# Mutating a nanobody against a Deinococcus SCP2 domain

The starting nanobody covered a largely hydrophobic, mostly helical patch on an SCP2 sterol-binding domain-containing protein from Deinococcus. All structures and changes in binding were computational predictions, unconfirmed by measurement.

Target sequence: MSPYRDAAHLQAILERVFRRGYAGDEAGLILRQRLAVAFVISDPDLHARVDGRDGQTVQVTFGPEAASLPADLTFRMAGDAAHPFWLGELNPMTAMTQGRLRIGGSLIRAIALSPTLPHLQRAYREEYAASPGRETVR

Starting nanobody: QVQLVEYGGGSVQAGGYLRLSCVASGSTSSILAYGWYRQAPGKERELVASILSLGITEYADSVKGRFTISRDNAKNTVYLQMNSLKPEDTAVYYCAAVTGWGTAKEYWGQGTQVTVSS

A model of the two together, with the target as the first chain:
């Protein structure tokens, strides 16, 4: 059973997560490193891109616009891996050995950027709880 | 909790080769990735090569085809084989290790000088 109703459900959650997670000083690391990070999810299909390349503000895009732009790091996973990943329940190294997570770009930079994740994951837990999936809906 | 020591630096003529090694000690089982960085005088430190515990490697464009990173887990040692050396490769080379997904602690060696003369 998919944790997400559809791509629009997933996008709405992630849009709120990124808005909260990259507000103010929380954006510091991605801005200082001038990085663009993509999340490419399947089942449902969604491309998300977080752009700190100008060093001043984080821009978030979704869908075909996001897919048309380059990224320094890309995290690829299916929706059933994306949910535990954003909950903070998926070990990224184990997930990579199992083929559930693929990271494109510099892996050492991805690991070095990972301190931004706990704040995003906290936001995700709250936002998903406020808009859960359809598996309990008739 | 991780200590890194580089070995193998020195002076060589252009076209020559060197092999650097980095010996890790301490809490080495927590290391997710190693990297070799270099810093030439007046320049910023740059990533040269990296290797994950999974064996996945990455190289800077300027060294692809000439440098090879490898690791020996039994010896907690990471190597950088540097072939076809150029004067532009002259720098202090640093070993780095990254531990802990989410905390991302970085550890650095003291550096070893590599000098390539024309």
């Amino acid at each position: 059973m998919s944790p997400y109703r559809d791509a629009a459900h997933l996008q709405a959650i992630l849009e709120r997560v990124f808005r909260r997670g990259y507000a103010g000083d929380e954006a510091g690391l991605i801005l200082r490193q001038r990085l663009a990070v993509a999340f490419v999810i399947s089942d449902p299909d969604l491309h998300a891109r977080v752009d700190g390349r100008d060093g001043q503000t984080v821009q978030v895009t979704f869908g075909p616009e996001a897919a048309s732009l380059p990224a320094d790091l890309t995290f690829r996973m299916a929706g059933d891996a994306a949910h535990p990943f954003w909950l903070g329940e998926l070990n990224p190294m184990t997930a990579m050995t199992q083929g559930r997570l693929r990271i494109g770009g510099s892996l050492i930079r991805a690991i070095a950027l990972s301190p931004t994740l706990p704040h995003l994951q906290r936001a995700y837990r709250e936002e998903y709880a406020a808009s859960p999936g359809r598996e309990t809906v008739r | 909790q991780v200590q890194l020591v580089e070995y193998g630096g020195g002076s060589v003529q252009a076209g020559g080769y060197l092999r650097l090694s980095c010996v890790a000690s301490g809490s080495t089982s927590s290391i997710l990735a190693y990297g070799w960085y270099r810093q030439a005088p007046g320049k910023e430190r740059e990533l040269v090569a990296s290797i994950l515990s999974l064996g996945i490697t990455e190289y800077a464009d300027s060294v692809k085809g000439r440098f090879t990173i490898s690791r020996d887990n039994a010896k907690n040692t990471v190597y950088l084989q540097m072939n076809s050396l150029k004067p532009e490769d002259t720098a202090v080379y640093y070993c780095a290790a990254v531990t802990g997904w989410g905390t991302a602690k970085e550890y650095w060696g003291q550096g070893t000088q590599v000098t390539v003369s024309s």

Numbering ran sequentially along each chain, rather than by an antibody scheme. Each round mutated the reference, the best nanobody so far, and was compared with it.

## Round 1: alanine 104 to glutamine

This mutation was predicted to diminish binding. Ala104, in the nanobody's CDR3 loop, had rested against target Ala112 and Pro115. The variant could not be placed reliably, perhaps because glutamine needed more room.

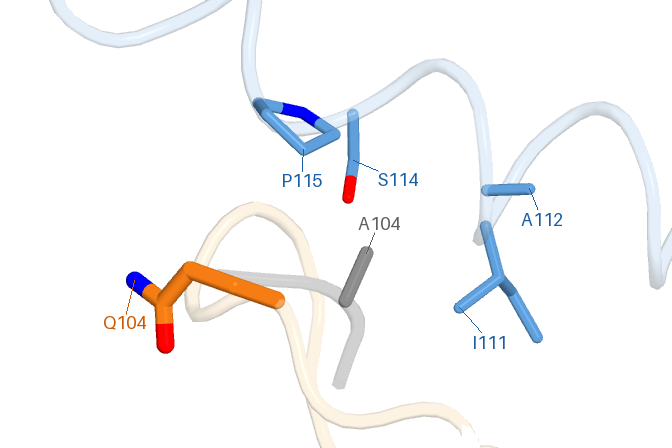
Alanine 104 to glutamine, overlaid on the earlier pose near target Ala112 and Pro115, with the old side chain gray, the new orange and target residues blue. Here and below, any dashes link polar atoms that lie close in one sampled model; the description keeps to bonds found in a majority of the models.

## Round 2: glycine 100 to alanine

Adding this methyl group in CDR3 gave a predicted loss. The glycine had only grazed target Ser114, and the variant's pose was uncertain, so contacts offered no explanation. Glycine's backbone freedom may have mattered.

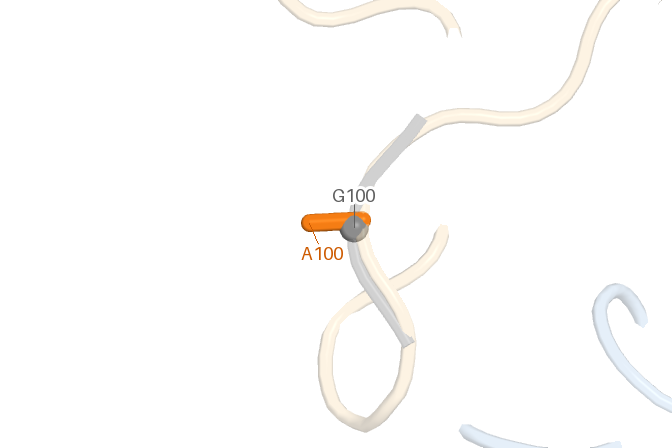
Glycine 100 to alanine, with no target residue near enough to draw.

## Round 3: leucine 52 to histidine

Predicted binding was essentially unchanged. In CDR2, histidine kept leucine's contact with target Leu107 and added Met93, while the nanobody's Trp101 lost target Phe75. The position seemed to tolerate a more polar ring, but leucine stayed.

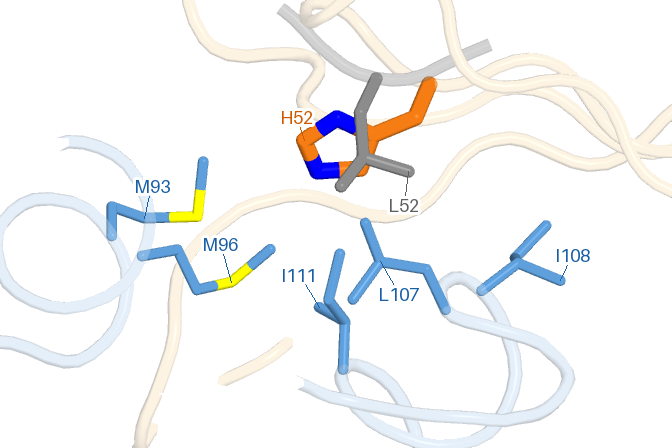
Leucine 52 to histidine, beside target Met93, Met96 and Leu107.

## Round 4: serine 50 to asparagine

Asparagine was predicted to destabilize the complex. This CDR2 serine had lain against target Ile108, where a larger polar group may have fitted poorly. No dependable pose emerged.

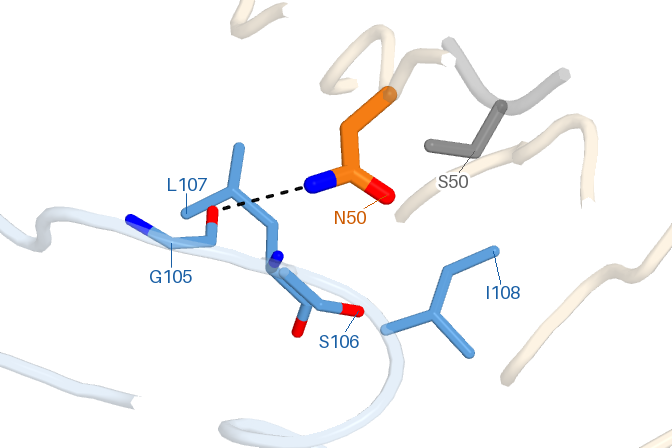
Serine 50 to asparagine, near target Ser106, Leu107 and Ile108.

## Round 5: alanine 104 to valine

Valine brought a predicted loss and left the pose unresolved. With both polar and hydrophobic replacements disfavored, size seemed the likelier constraint beside target Ala112 and Pro115.

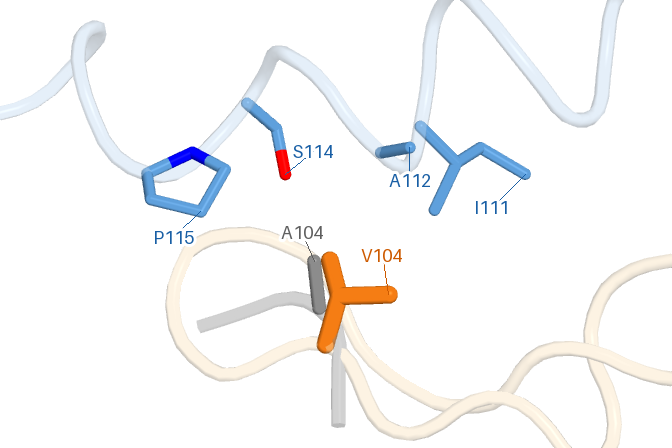
Alanine 104 to valine, near target Ala112 and Pro115.

## Round 6: leucine 32 to lysine, glycine 35 to aspartate, valine 98 to isoleucine

Together these were predicted to diminish binding. In CDR1, Leu32 had contacted target Met93 and Ile111, and Gly35 had skimmed Ile108. Val98, in CDR3, had met both target isoleucines. Two new charges near hydrophobic surface could have been costly, but no trustworthy pose showed this.

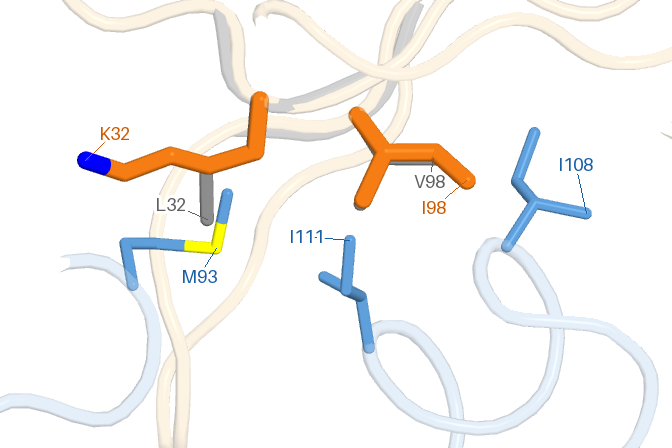
Valine 98 to isoleucine and leucine 32 to lysine, overlaid on the earlier pose near target Met93, Ile108 and Ile111.

## Round 7: glycine 35 to aspartate, valine 98 to isoleucine

The pair gave a predicted loss, again without a settled pose. Both mutations added bulk beside target Ile108. The lysine had therefore not been necessary for a loss.

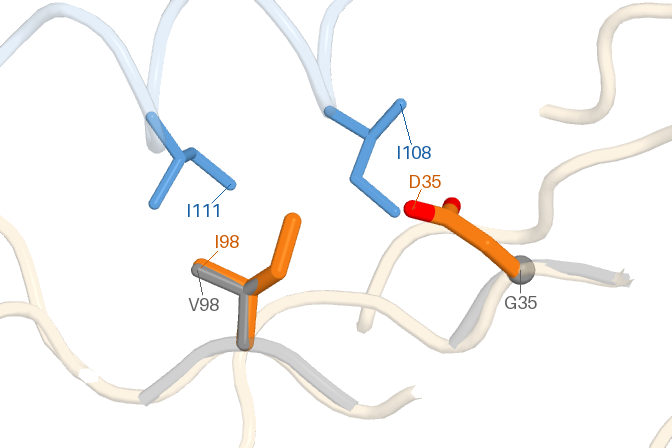
Valine 98 to isoleucine and glycine 35 to aspartate, overlaid on the earlier pose near target Ile108 and Ile111.

## Round 8: leucine 32 to isoleucine, glycine 102 to leucine

These mutations were predicted to destabilize the complex, whose geometry became uncertain. Gly102, in CDR3, had made a backbone hydrogen bond to target Ser114. Leucine might have disturbed that turn, though the altered branching at nanobody position 32 could also have contributed.

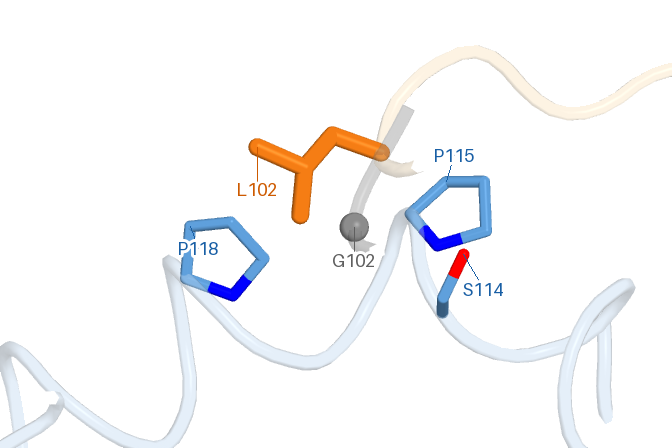
Glycine 102 to leucine, near target Ser114, Pro115 and Pro118.

## Round 9: leucine 32 to glycine, tyrosine 34 to proline, tryptophan 101 to phenylalanine

A predicted loss followed, with no credible pose. Trp101 had reached widely from CDR3, touching target residues including Phe75, Pro92, Ile103 and Ile111. Shrinking it and Leu32 removed hydrophobic surface. Proline might also have strained CDR1, where Tyr34 had brushed target Ile108.

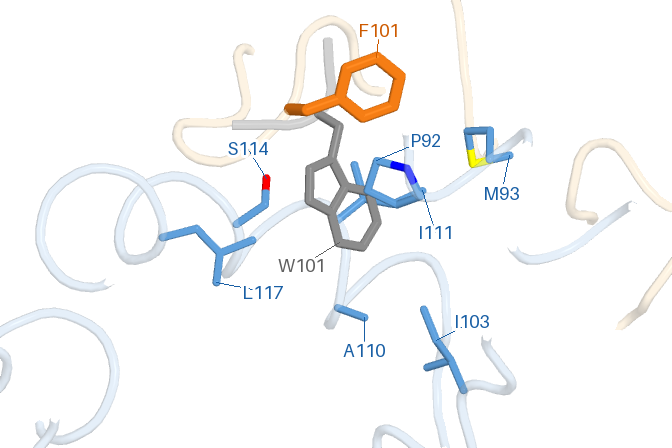
Tryptophan 101 to phenylalanine, overlaid on the earlier pose among target Pro92, Ile103, Ile111 and Leu117.

## Round 10: glycine 35 to aspartate, leucine 54 to asparagine, valine 98 to isoleucine

This combination was predicted to boost binding and became the reference. Asp35 hydrogen-bonded to target Ser106 and lay against Ile108, while Ile98 extended valine's contacts to target Ala112. In CDR2, Asn54 traded leucine's packing against target Met93 for a hydrogen bond to Thr97.

The nanobody's framework Tyr37 also gained a hydrogen bond to target Ser106, while its Ala33 and Leu47 left Ile108. Only Asn54 distinguished this variant from round 7, so it made the difference in this background, perhaps by letting the other two settle.

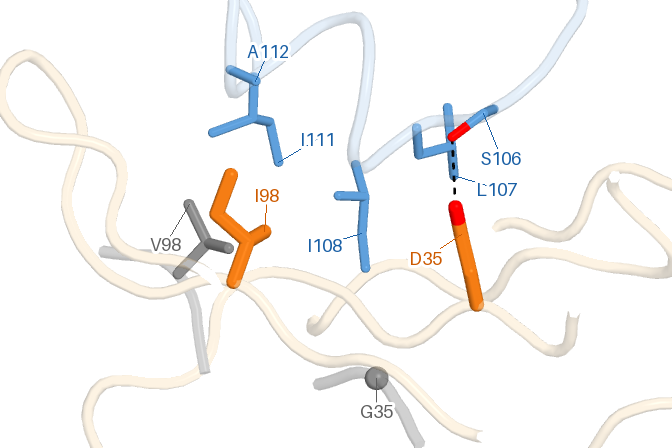
Valine 98 to isoleucine and glycine 35 to aspartate, beside target Ser106, Ile108, Ile111 and Ala112.

## Round 11: glycine 102 to arginine, glutamate 106 to lysine

The predicted loss was large, and the variant could not be positioned with confidence. Glu106, in CDR3, had contacted target Ile108 and formed a salt bridge with Arg109, which lysine would be expected to repel. Arginine also replaced the glycine bonded to target Ser114, so either mutation could have been responsible.

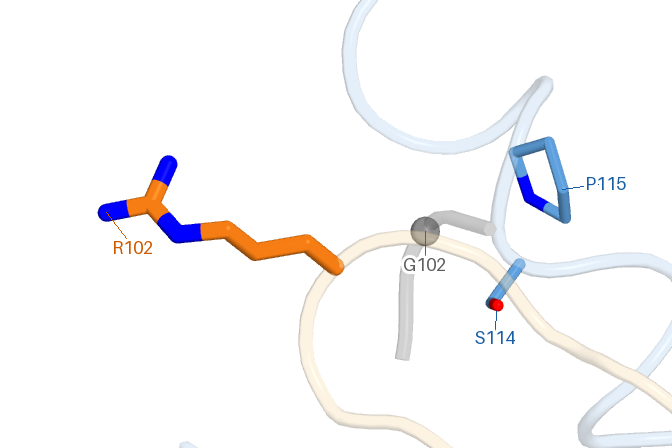
Glycine 102 to arginine, overlaid on the earlier pose near target Ser114 and Pro115.

## Round 12: glutamate 58 to lysine, glutamate 106 to leucine

Replacing both glutamates was predicted to diminish binding and left the pose in doubt. Leucine could not keep the salt bridge to target Arg109. In CDR2, where Glu58 had touched target Leu107, lysine put a positive charge near target Arg102, another possible cost.

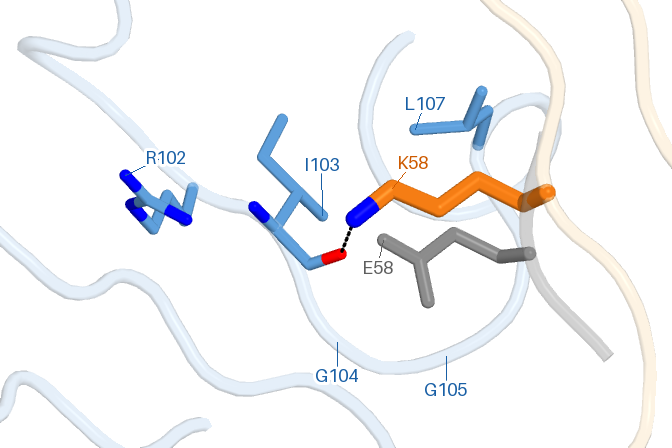
Glutamate 58 to lysine, near target Arg102, Ile103 and Leu107.

## Round 13: leucine 32 to lysine

Lysine gave a large predicted gain and was carried forward. It only grazed target Ile111, which leucine had packed against. Nanobody Ala33 gained target Leu107, and Asn54 swapped its Thr97 hydrogen bond for contact with Met93. Nanobody Trp101 and Gly102 both lost target Ser114.

These contacts did not readily explain the gain, though a slight resettling of the loops was possible. The same mutation had been part of the predicted loss in round 6, before Asn54 was present.

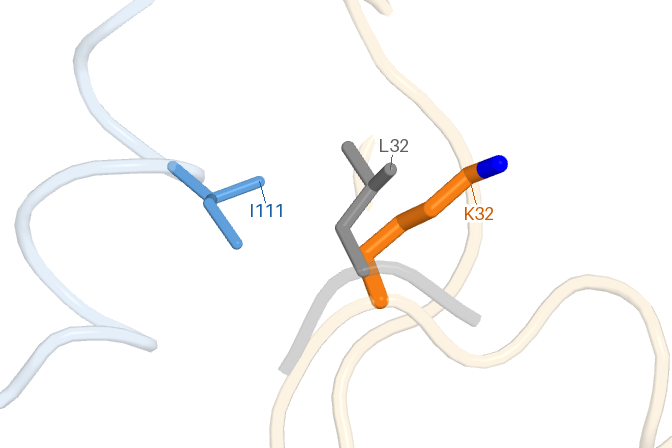
Leucine 32 to lysine, beside target Ile111.

## Round 14: alanine 33 to leucine, aspartate 35 to asparagine, isoleucine 98 to leucine

The trio was predicted to destabilize the complex sharply, and no reliable pose was found. It enlarged the CDR1 residue against target Leu107, neutralized a hydrogen-bond partner of Ser106, and reshaped the side chain covering Ile108, Ile111 and Ala112. Their separate costs were unknown.

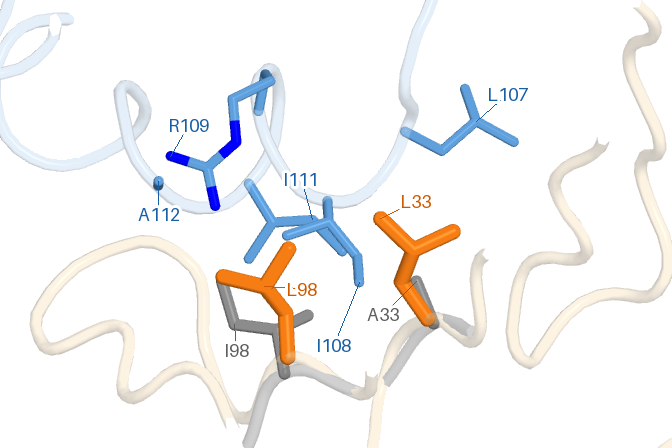
Isoleucine 98 to leucine and alanine 33 to leucine, overlaid on the earlier pose near target Leu107, Ile108 and Ile111.

## Round 15: aspartate 35 to glutamate, alanine 96 to threonine, glycine 102 to proline

These produced a large predicted loss. The pose shifted, and the longer Glu35 formed a salt bridge with target Arg109 in place of aspartate's contacts with Ser106 and Ile108. In CDR3, Thr96 and Pro102 lost their predecessors' faint contacts with target Ile108 and Pro115.

The nanobody's Ser50 lost its hydrogen bond to the target's Leu107 backbone, and its Ala33 and Asn54 left Leu107 and Met93. The new salt bridge apparently could not compensate.

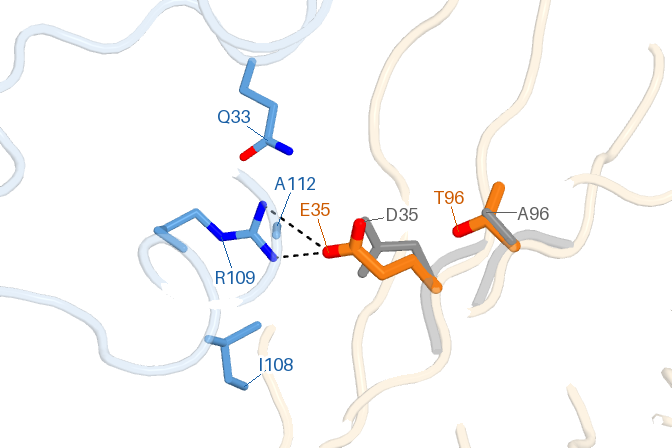
Aspartate 35 to glutamate and alanine 96 to threonine, near target Ile108 and Arg109, with the old binder overlaid on the new pose.

## Round 16: isoleucine 51 to threonine, threonine 103 to asparagine

A predicted gain made this pair part of the reference. CDR2 position 51 only skimmed target Leu107 before and after, and CDR3 position 103 made no lasting target contact. The interface did not explain the gain, which may have come from loop shape.

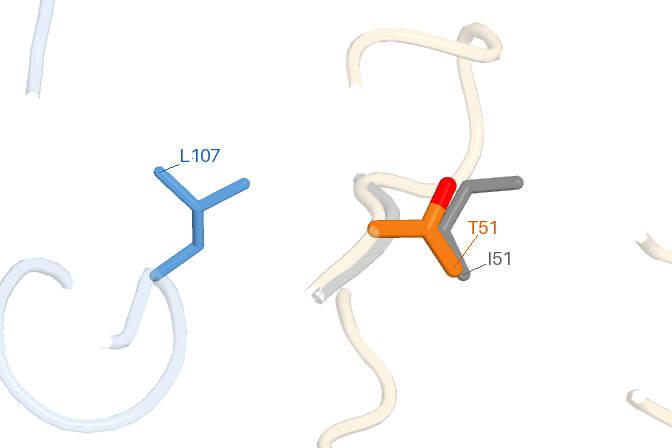
Isoleucine 51 to threonine, near target Leu107.

## Round 17: serine 30 to glycine

This CDR1 mutation was predicted to be roughly neutral. Neither residue held a stable contact with the target, and serine was retained.

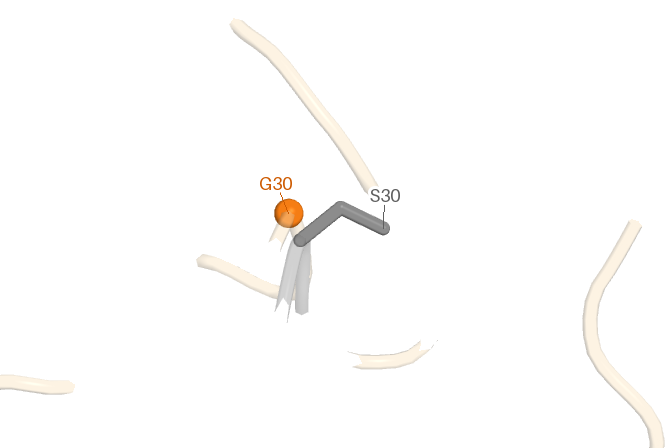
Serine 30 to glycine, with no target residue within drawing range.

## Round 18: aspartate 35 to glycine, threonine 51 to isoleucine

Restoring these starting residues was predicted to diminish binding greatly, leaving the pose undetermined. Glycine could not supply aspartate's side-chain contacts with target Ser106 and Ile108. That was a plausible cause, although the reversal near target Leu107 could have contributed.

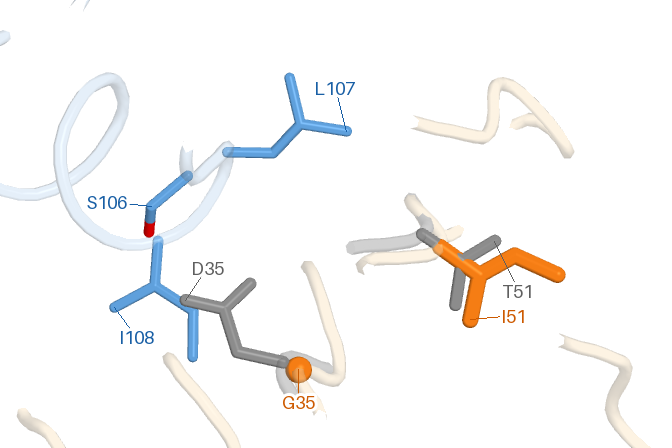
Aspartate 35 to glycine and threonine 51 to isoleucine, overlaid on the earlier pose near target Ser106, Leu107 and Ile108.

## The resulting nanobody

The best design came from round 16 and carried Lys32, Asp35, Thr51, Asn54, Ile98 and Asn103. It showed a large predicted gain over the start, with a confidently modelled interface.

Final sequence: QVQLVEYGGGSVQAGGYLRLSCVASGSTSSIKAYDWYRQAPGKERELVASTLSNGITEYADSVKGRFTISRDNAKNTVYLQMNSLKPEDTAVYYCAAITGWGNAKEYWGQGTQVTVSS

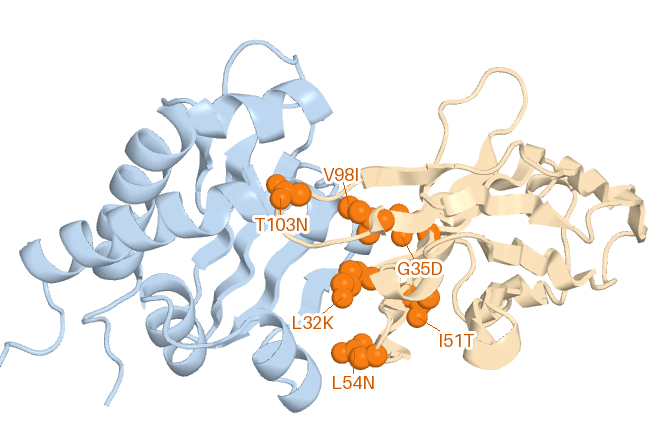
The final complex, with the target pale blue, the nanobody pale orange and side chains differing from the start as orange spheres.

## What this target wants

The predictions favored close hydrophobic cover of the helical patch. Nanobody Ile98 covered target Ile108, Ile111 and Ala112, and Trp101 covered Met93 and Ile111. Nanobody Ala33, Leu52 and Ile56 together met target Met93, Met96 and Leu107.

Around that core, the favored design placed short or precisely positioned polar groups. Its Asp35 and Tyr37 hydrogen-bonded to target Ser106, and its Ser50 to the Leu107 backbone. Its Glu58 and Glu106 paired with target Arg102 and Arg109, respectively. Lysine at nanobody position 32 and asparagine at 54 were each favored over leucine, but only alongside other mutations.

The predictions argued against enlarging nanobody Ser50, Gly100 or, in the starting background, Ala104. They also disfavored every combination that replaced its Gly102, Glu106 or, once introduced, Asp35, though none of those effects was isolated.